The target is a bacterial dinitrogenase iron-molybdenum cofactor biosynthesis domain-containing protein.

Target sequence: MKVILIGEHDKGLGTPFPASTVSGKRRRTIIADVGLNCALGNAFIFVMGGKTHPNDLTSMTAGFDVVVALGAVAENACIEQGISPTRLPHPAVRGQAQLAALRDGLGALAIRQRGGGQ

Starting nanobody (VHH) binder, numbered sequentially along the chain: DVQLVESGGGLVNPGGSLRLSCAASGRLSDFLWVGWFRQAPGKEREFVVAISRNGGIVDAVSLEGRFTISRDNAKNTVYLQINSLRPEDTAVYYCASQDGRRPRNPTPESGYDYWGQGTLVTVSS

The two are predicted to dock like this:
């Protein structure tokens, strides 16, 4: 089962979910803890002048079995391009309930990826 | 018809950094995805990171964000910055490109039409 996680943007750092950011570090830590094998991408990139530009999500998500949108902005970008993602909380949320929901959602995907009965 | 030439590989100490280059003979804007793959001794070739012609990036979660891809359309070159190098990063690194006429998943090597010869990165242990 091939999984891709779509975040909002890379804050201009040139990599999805940069480890130098709080959200990037938190997200990569959770994924490692739950053992999910996935690709990482963003709905938008920063361009000159602090503007954002939408990525081609149809191409980016092509051939993945599960597309996960992390937060409303990523979800809306997917929907606008005809993609029906699974929505999970944005990695920068501060509430313990939302963090638990993110971890639980990614954990459930990891279990399904390992064969659903392992 | 399309040529990709990697460069910048070499011997480096653990914790070090390298910047790899992939020079293309054609225009980068004609490719939907340009990706980096690597093959460690005795292992299968694996996906590292890819960049789309619009600047979208997909990377492999297992690499912990230590790999940064960028592109320079004026130089027809894609770069891979590798930070915090570990002995496990020792591999031949390949650049590959996807013809832009049909969207395909950027992570499997079967989605790529043109391949470079590879450049060797050795991280001393």

Every structure and outcome below comes from computation rather than measurement.

## Mutant 1: Val58→Ala

Val58→Ala, in the binder's CDR2, ranks far lower than the starting design, which remains the baseline. Valine rests against the target's Ile4 and Met60, two hydrophobic side chains. With alanine, the calculation cannot place the binder reliably. Losing two methyl groups probably leaves the side chain too short to cover this nonpolar patch.

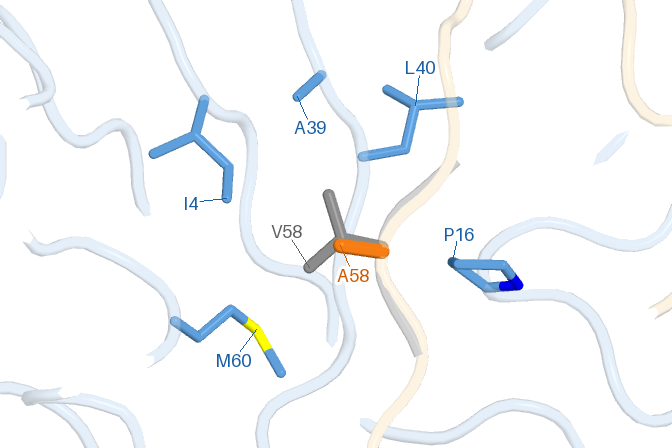
Val58→Ala, with the old side chain in gray, the new one in orange, and target residues including Ile4, Leu40 and Met60 in blue. The close-ups each come from a single predicted structure, whose polar contacts are dashed; a bond that most other predictions lack is treated as absent in the text.

## Mutant 2: Gly56→Phe

The CDR2 swap Gly56→Phe is a large predicted loss and is dropped. In the baseline, the backbone of Gly56 hydrogen-bonds to the target's Asn55, whereas the mutant has no dependable binding mode. An aromatic ring may not fit here, or the loop may need a backbone shape that only glycine adopts easily.

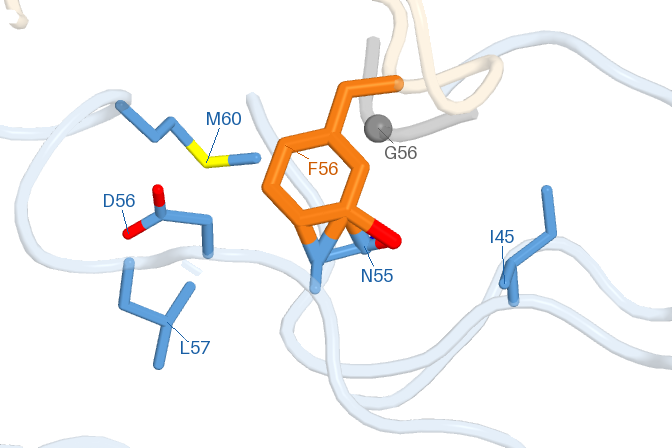
Gly56→Phe beside the target's Ile45, Asn55, Asp56 and Met60.

## Mutant 3: Arg104→Ser + Pro108→Ser

Arg104→Ser + Pro108→Ser, both in CDR3, ranks far higher and becomes the baseline. Neither position makes much direct contact. Arg104 grazes the target's Ser59 and Ala62, and Ser104 only Ala62. Pro108 has no stable partner, while Ser108 just reaches the target's Lys2.

More happens around them. The binder's Trp33 now packs against target Ser59, and its Pro106 against target Met60. Binder Asn105 trades a hydrogen bond to the backbone of target Ala62 for one to that of Gly63, and stops packing on Ala62. The serines may let CDR3 settle more comfortably, though neither swap can be credited alone.

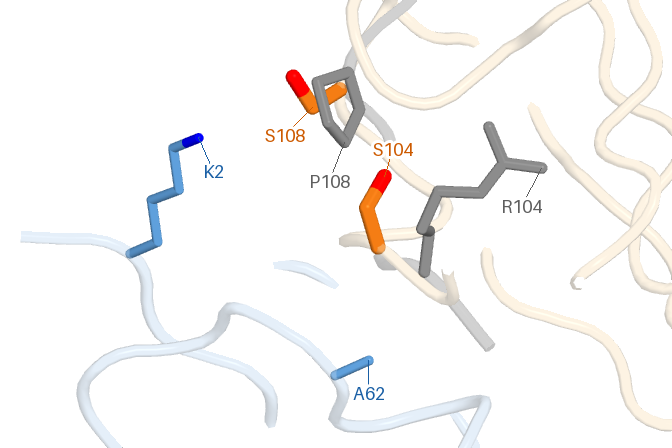
Arg104→Ser + Pro108→Ser with the target's Lys2 and Ala62.

## Mutant 4: Ser104→Pro

Ser104→Pro in CDR3 is predicted to be harmless, ranking about level with the baseline, and is not adopted. Proline leans on the target's Ser59, where serine only brushes Ala62. Binder Trp33 gains a hydrogen bond to Ser59, but both it and binder Leu32 stop packing there, and Asn105 loses its bond to the target's Gly63 backbone. The gains and losses appear to cancel.

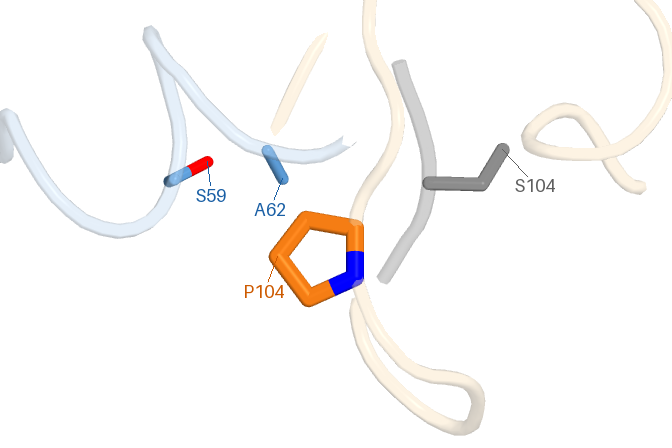
Ser104→Pro near the target's Ser59 and Ala62.

## Mutant 5: Leu32→Met + Val58→Gly

With Leu32→Met + Val58→Gly, predicted affinity decreases sharply, so the baseline stands. Leu32 in CDR1 normally lies against the target's Ser59, and Val58 in CDR2 against Ile4 and Met60. The mutant yields no trustworthy complex. Since alanine at 58 is already strongly disfavored, removing that side chain altogether could explain the loss. The methionine's own effect is unknown.

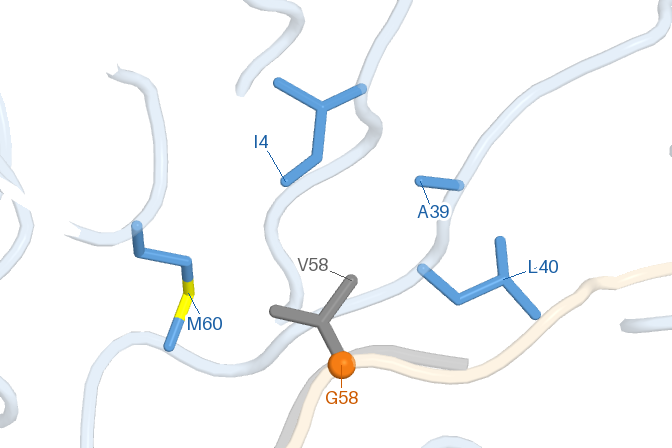
Val58→Gly, laid onto the earlier design's pose, with the target's Ile4, Ala39, Leu40 and Met60.

## Mutant 6: Gly56→Ile + Asn105→Lys

Gly56→Ile + Asn105→Lys is strongly disfavored by the calculation and is discarded. In the current baseline, Gly56 of CDR2 skims the target's Ile45, Asn55 and Met60. Asn105 of CDR3 hydrogen-bonds to the target backbone at Ala62 and Gly63 and packs against Gly63 and Phe64.

The mutant's placement is too uncertain to read new contacts from. Either swap could be responsible: isoleucine adds bulk where there was no side chain, and lysine replaces a short, neutral amide with a long, charged group.

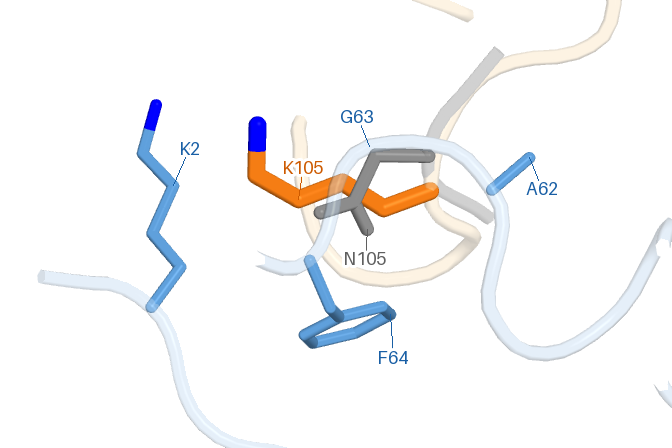
Asn105→Lys among the target's Lys2, Ala62, Gly63 and Phe64.

## Mutant 7: Gly56→Val

On its own, Gly56→Val ranks far below the baseline and is not kept. Glycine's light contacts with the target's Ile45, Asn55 and Met60 give way to a model with no settled docking position. Valine is much smaller than phenylalanine yet also fares badly, which suggests that this part of CDR2 has little spare room or depends on glycine's backbone freedom.

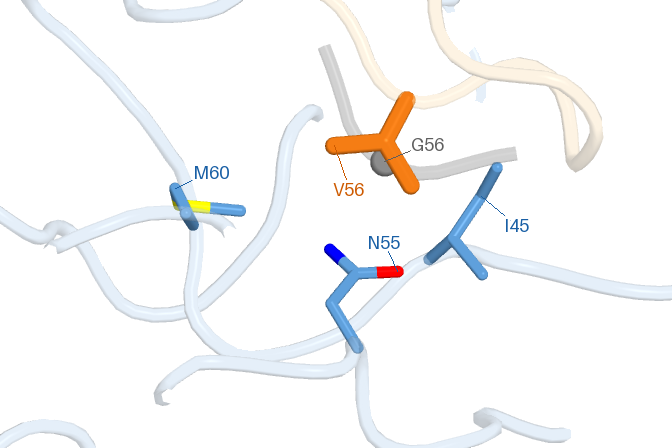
Gly56→Val next to the target's Ile45, Asn55 and Met60.

## Mutant 8: Trp33→Lys + Thr107→Tyr

The pair Trp33→Lys + Thr107→Tyr is predicted to be very harmful, and neither swap carries forward. Trp33 in CDR1 covers the target's Ser59 and Met60, while Thr107 in CDR3 sits against Phe64. No reliable complex emerges after the swaps. Lysine is probably a poor substitute for a broad ring lying on methionine, and tyrosine may crowd Phe64, but the two effects cannot be separated.

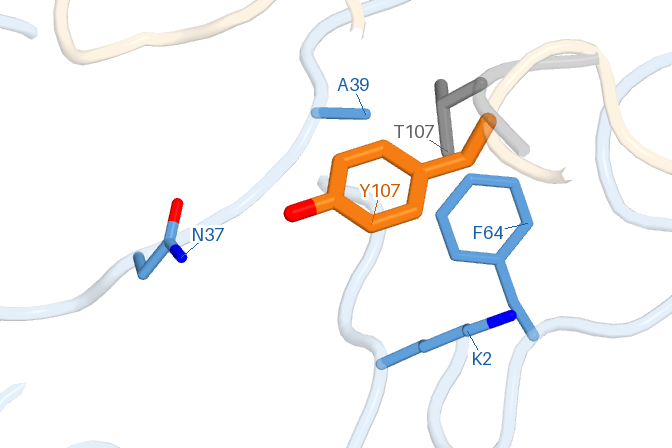
Thr107→Tyr with the target's Lys2, Asn37, Ala39 and Phe64.

## Mutant 9: Asn54→Pro + Thr107→Ile

Asn54→Pro + Thr107→Ile leaves predicted affinity about the same, and the baseline is unchanged. Position 54 in CDR2 stays at the fringe, brushing the target's Ile45 and Asp56 before and Ile45 and Asn55 after. In CDR3, isoleucine meets target Phe64 as threonine does, plausibly because both are compact and beta-branched.

Elsewhere, binder Trp33 exchanges packing for a hydrogen bond at target Ser59. The binder's Thr68 and Asn105 add contacts with the target's Thr15 and Ala62 respectively, without a net benefit.

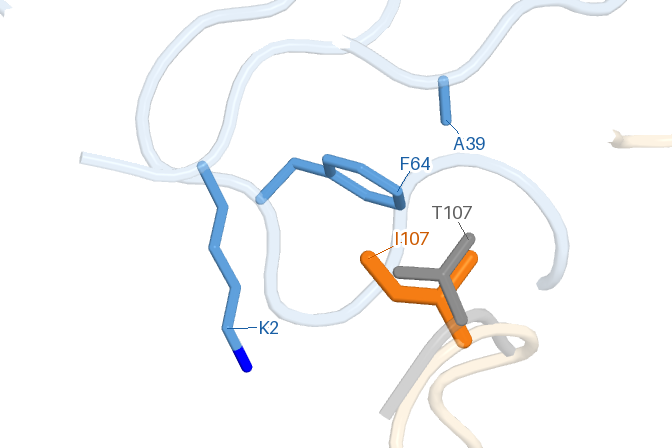
Thr107→Ile beside the target's Lys2, Ala39 and Phe64.

## Mutant 10: Trp33→Ser

Trp33→Ser in CDR1 brings a large predicted loss and is set aside. Tryptophan spans Ser59 and Met60 on a target helix, whereas serine makes no lasting contact. The neighboring binder residue Leu32 also comes away from Ser59. The large ring therefore seems both to supply contact surface and to help hold CDR1 against the helix.

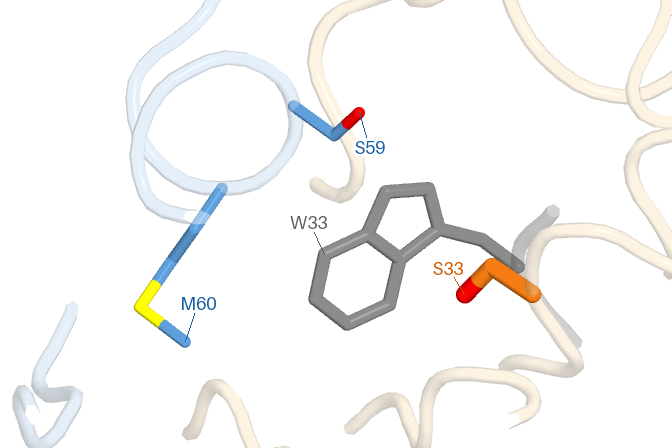
Trp33→Ser with the target's Ser59 and Met60.

## Mutant 11: Ser104→Lys + Asn105→Phe

The CDR3 mutant Ser104→Lys + Asn105→Phe ranks lower, so the baseline holds. Lys104, like the serine, hardly engages the target. Phe105 lies on the target's Ala62 and Gly63 but lacks asparagine's hydrogen bonds to them and its contact with Phe64.

The binder's Leu32 and Trp33 also lose packing on target Ser59, as does its Pro106 on Phe64. New contacts from binder Trp33, Val61 and Thr68 do not make up the difference. The missing hydrogen bonds are a plausible cause, although the swaps are not separated here.

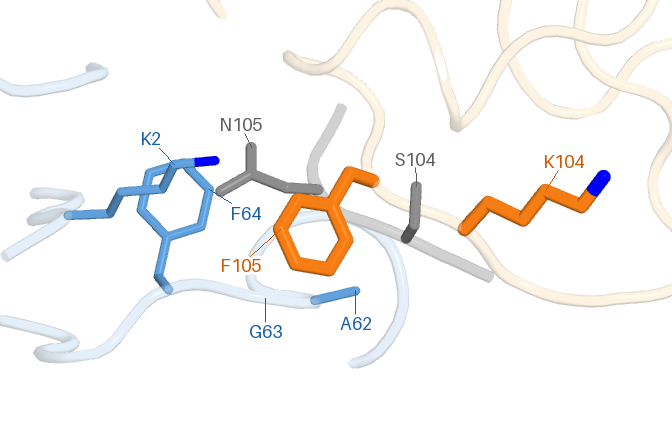
Ser104→Lys + Asn105→Phe near the target's Lys2, Ala62, Gly63 and Phe64.

## Mutant 12: Gly56→Ala

Gly56→Ala in CDR2 is heavily disfavored by the calculation and is dropped. Alanine packs against the target's Asn55, which glycine only grazes, so the contacts alone do not explain the loss. With phenylalanine, valine and now a single methyl group all ranking far lower, the likeliest reading is that the loop needs glycine's backbone geometry or its very close approach to the target.

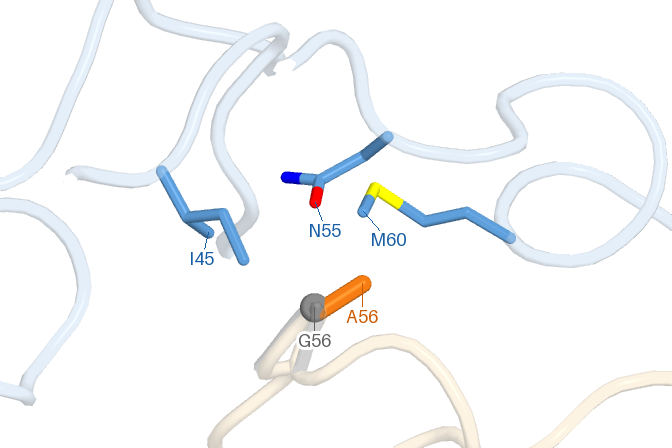
Gly56→Ala alongside the target's Ile45, Asn55 and Met60.

## Mutant 13: Thr107→Lys

After Thr107→Lys in CDR3, predicted affinity decreases steeply, and threonine stays. The baseline residue rests on the target's Phe64, while the mutant cannot be docked with confidence. Isoleucine is tolerated here in mutant 9, so the hydroxyl appears dispensable. Lysine's length and charge probably suit this aromatic neighbor poorly.

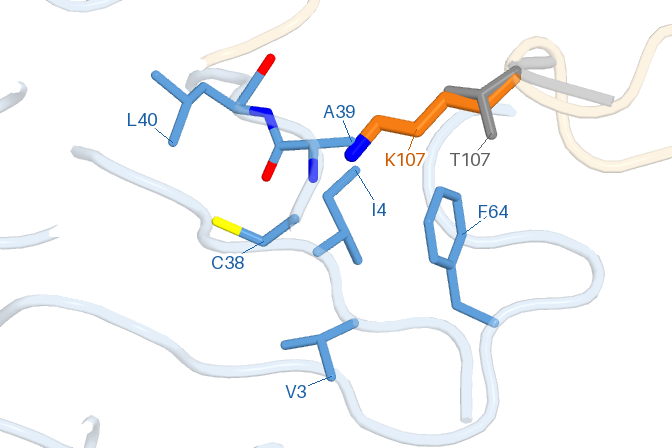
Thr107→Lys, superimposed on the earlier design's pose, with target residues including Ile4, Ala39 and Phe64.

## Mutant 14: Ser108→Tyr

Ser108→Tyr in CDR3 ranks far lower and is not retained. Tyrosine packs against the target's Lys2, which serine scarcely reaches, and binder Trp33 gains a hydrogen bond to target Ser59. However, the binder's Pro106 and Thr107 both leave target Phe64, and its Asn105 loses the bond to the Gly63 backbone. The bulky ring seems to make its own contact at the expense of the preceding stretch of loop.

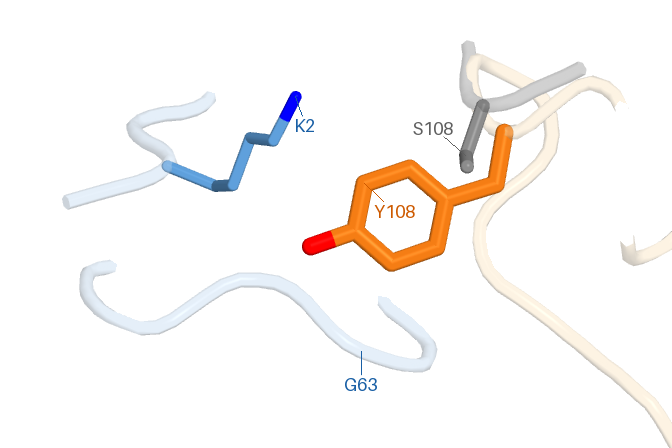
Ser108→Tyr with the target's Lys2 and Gly63.

## Mutant 15: Pro103→Ile

Pro103→Ile in CDR3 is a predicted gain, and it joins the two serines in the baseline. Proline has no consistent contact with the target, whereas isoleucine reaches Ser59. The binder also gains hydrogen bonds from Trp33 to target Ser59 and from Asn105 to the Ala62 backbone. Its framework residue Thr68 meets target Thr15, although Pro106 slips off target Phe64.

Isoleucine probably fills unused space beside the helix. Removing proline's backbone constraint may contribute too.

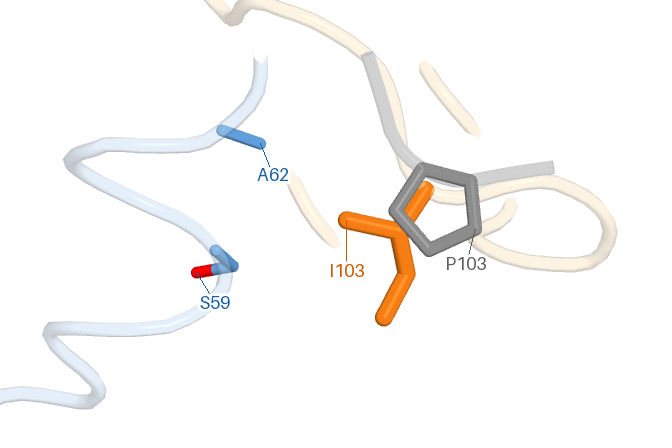
Pro103→Ile next to the target's Ser59 and Ala62.

## Mutant 16: Leu32→Ala

Leu32→Ala in CDR1 is predicted to be harmful relative to the new baseline, so leucine stays. Leucine reaches the target's Ser59, and alanine keeps no regular contact. Packing is also lost between binder Trp33 and Ser59 and between binder Thr68 and target Thr15, while Pro106 returns to target Phe64. Leucine's length appears to help cover the helix, though shortening it costs less than Trp33→Ser does against the earlier baseline.

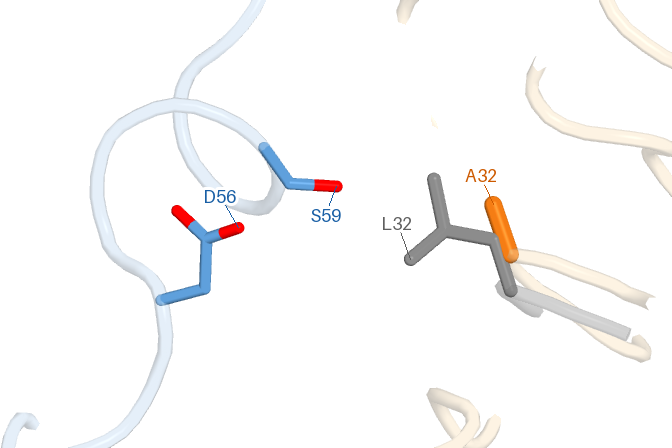
Leu32→Ala near the target's Asp56 and Ser59.

## Mutant 17: Asn105→Phe

As a single swap, Asn105→Phe in CDR3 is a large predicted loss and is discarded. Asparagine hydrogen-bonds to the backbone of the target's Ala62 and Gly63 and nestles against both and Phe64. With phenylalanine, no convincing binding mode is found. Together with the milder loss in mutant 11, this suggests that the target loop needs a small hydrogen-bonding partner, a role that a nonpolar ring cannot fill.

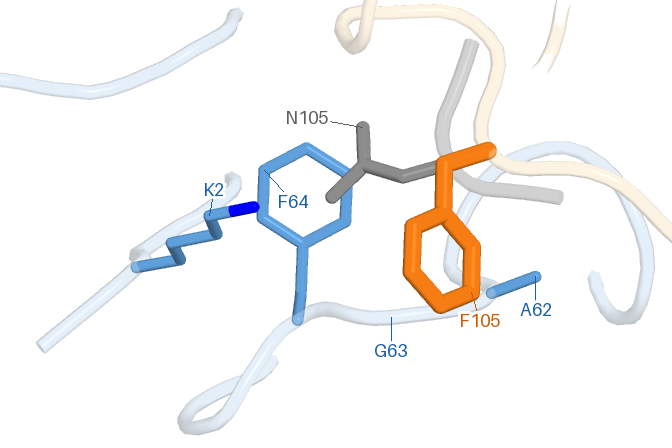
Asn105→Phe among the target's Lys2, Ala62, Gly63 and Phe64.

## Mutant 18: Asp59→Glu + Ser104→Arg

Asp59→Glu + Ser104→Arg ranks about the same as the baseline and does not replace it. In CDR2, glutamate preserves aspartate's salt bridge to the target's Arg28, its packing on Pro16 and its backbone pairing with Leu40. The hydrogen bond to target Thr15 disappears, as does a backbone bond between binder Ile69 and target Gly14. Keeping the negative charge may be what makes this tolerable.

Position 104 only brushes the target's Ser59 and Ala62 with either residue. Arginine's uneventful return hints that Pro108→Ser matters more in mutant 3, but the other differences leave this unproven.

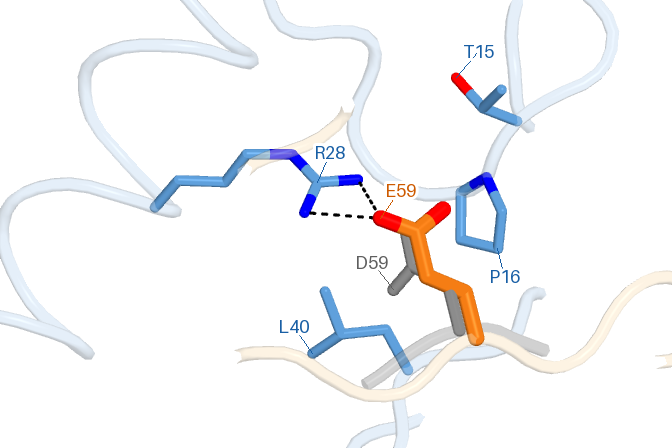
Asp59→Glu with the target's Thr15, Pro16, Arg28 and Leu40.

## The resulting design

The best design is mutant 15, which carries Pro103→Ile + Arg104→Ser + Pro108→Ser. It ranks far higher than the starting nanobody, and its interface is predicted with confidence.

Final sequence: DVQLVESGGGLVNPGGSLRLSCAASGRLSDFLWVGWFRQAPGKEREFVVAISRNGGIVDAVSLEGRFTISRDNAKNTVYLQINSLRPEDTAVYYCASQDGRRISNPTSESGYDYWGQGTLVTVSS

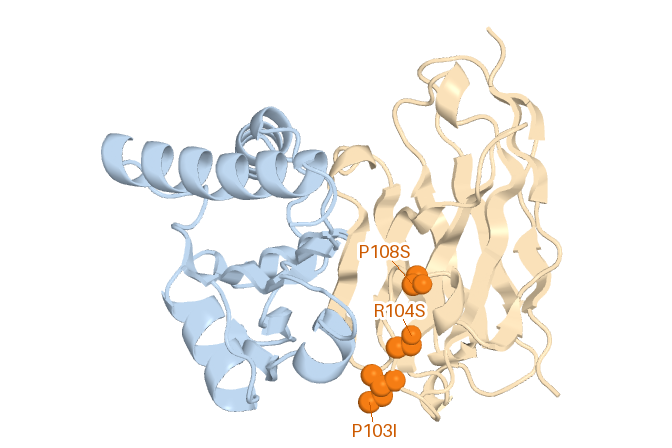
The whole final complex, with the target in pale blue, the binder in pale orange, and the side chains that differ from the start as orange spheres.

## What this target wants from a binder

The predictions favor substantial nonpolar side chains around the target's Ser59 and Met60. The binder's Leu32, Trp33, Ile103 and Pro106 cover this helix, and Val58 bridges Met60 and Ile4. Shrinking binder position 32 is disfavored, and shrinking 33 or 58 strongly so.

In CDR2, the calculation favors glycine at 56 over every replacement tried. Either acidic residue at binder position 59 pairs with the target's Arg28. The modelled interface also extends into the framework, with Val61 on the target's Ile31, Cys38 and Leu40, and Thr68 and Ile69 near its Gly14, although no swap tests these positions.

In CDR3, the predictions favor asparagine at 105 to hydrogen-bond with the target's Ala62 and Gly63 backbone, a compact, uncharged residue such as threonine or isoleucine at 107 against Phe64, and a small serine at 108. Position 104 appears comparatively permissive. The swaps to avoid in this loop are phenylalanine at 105, lysine at 107 and tyrosine at 108, all predicted to weaken binding.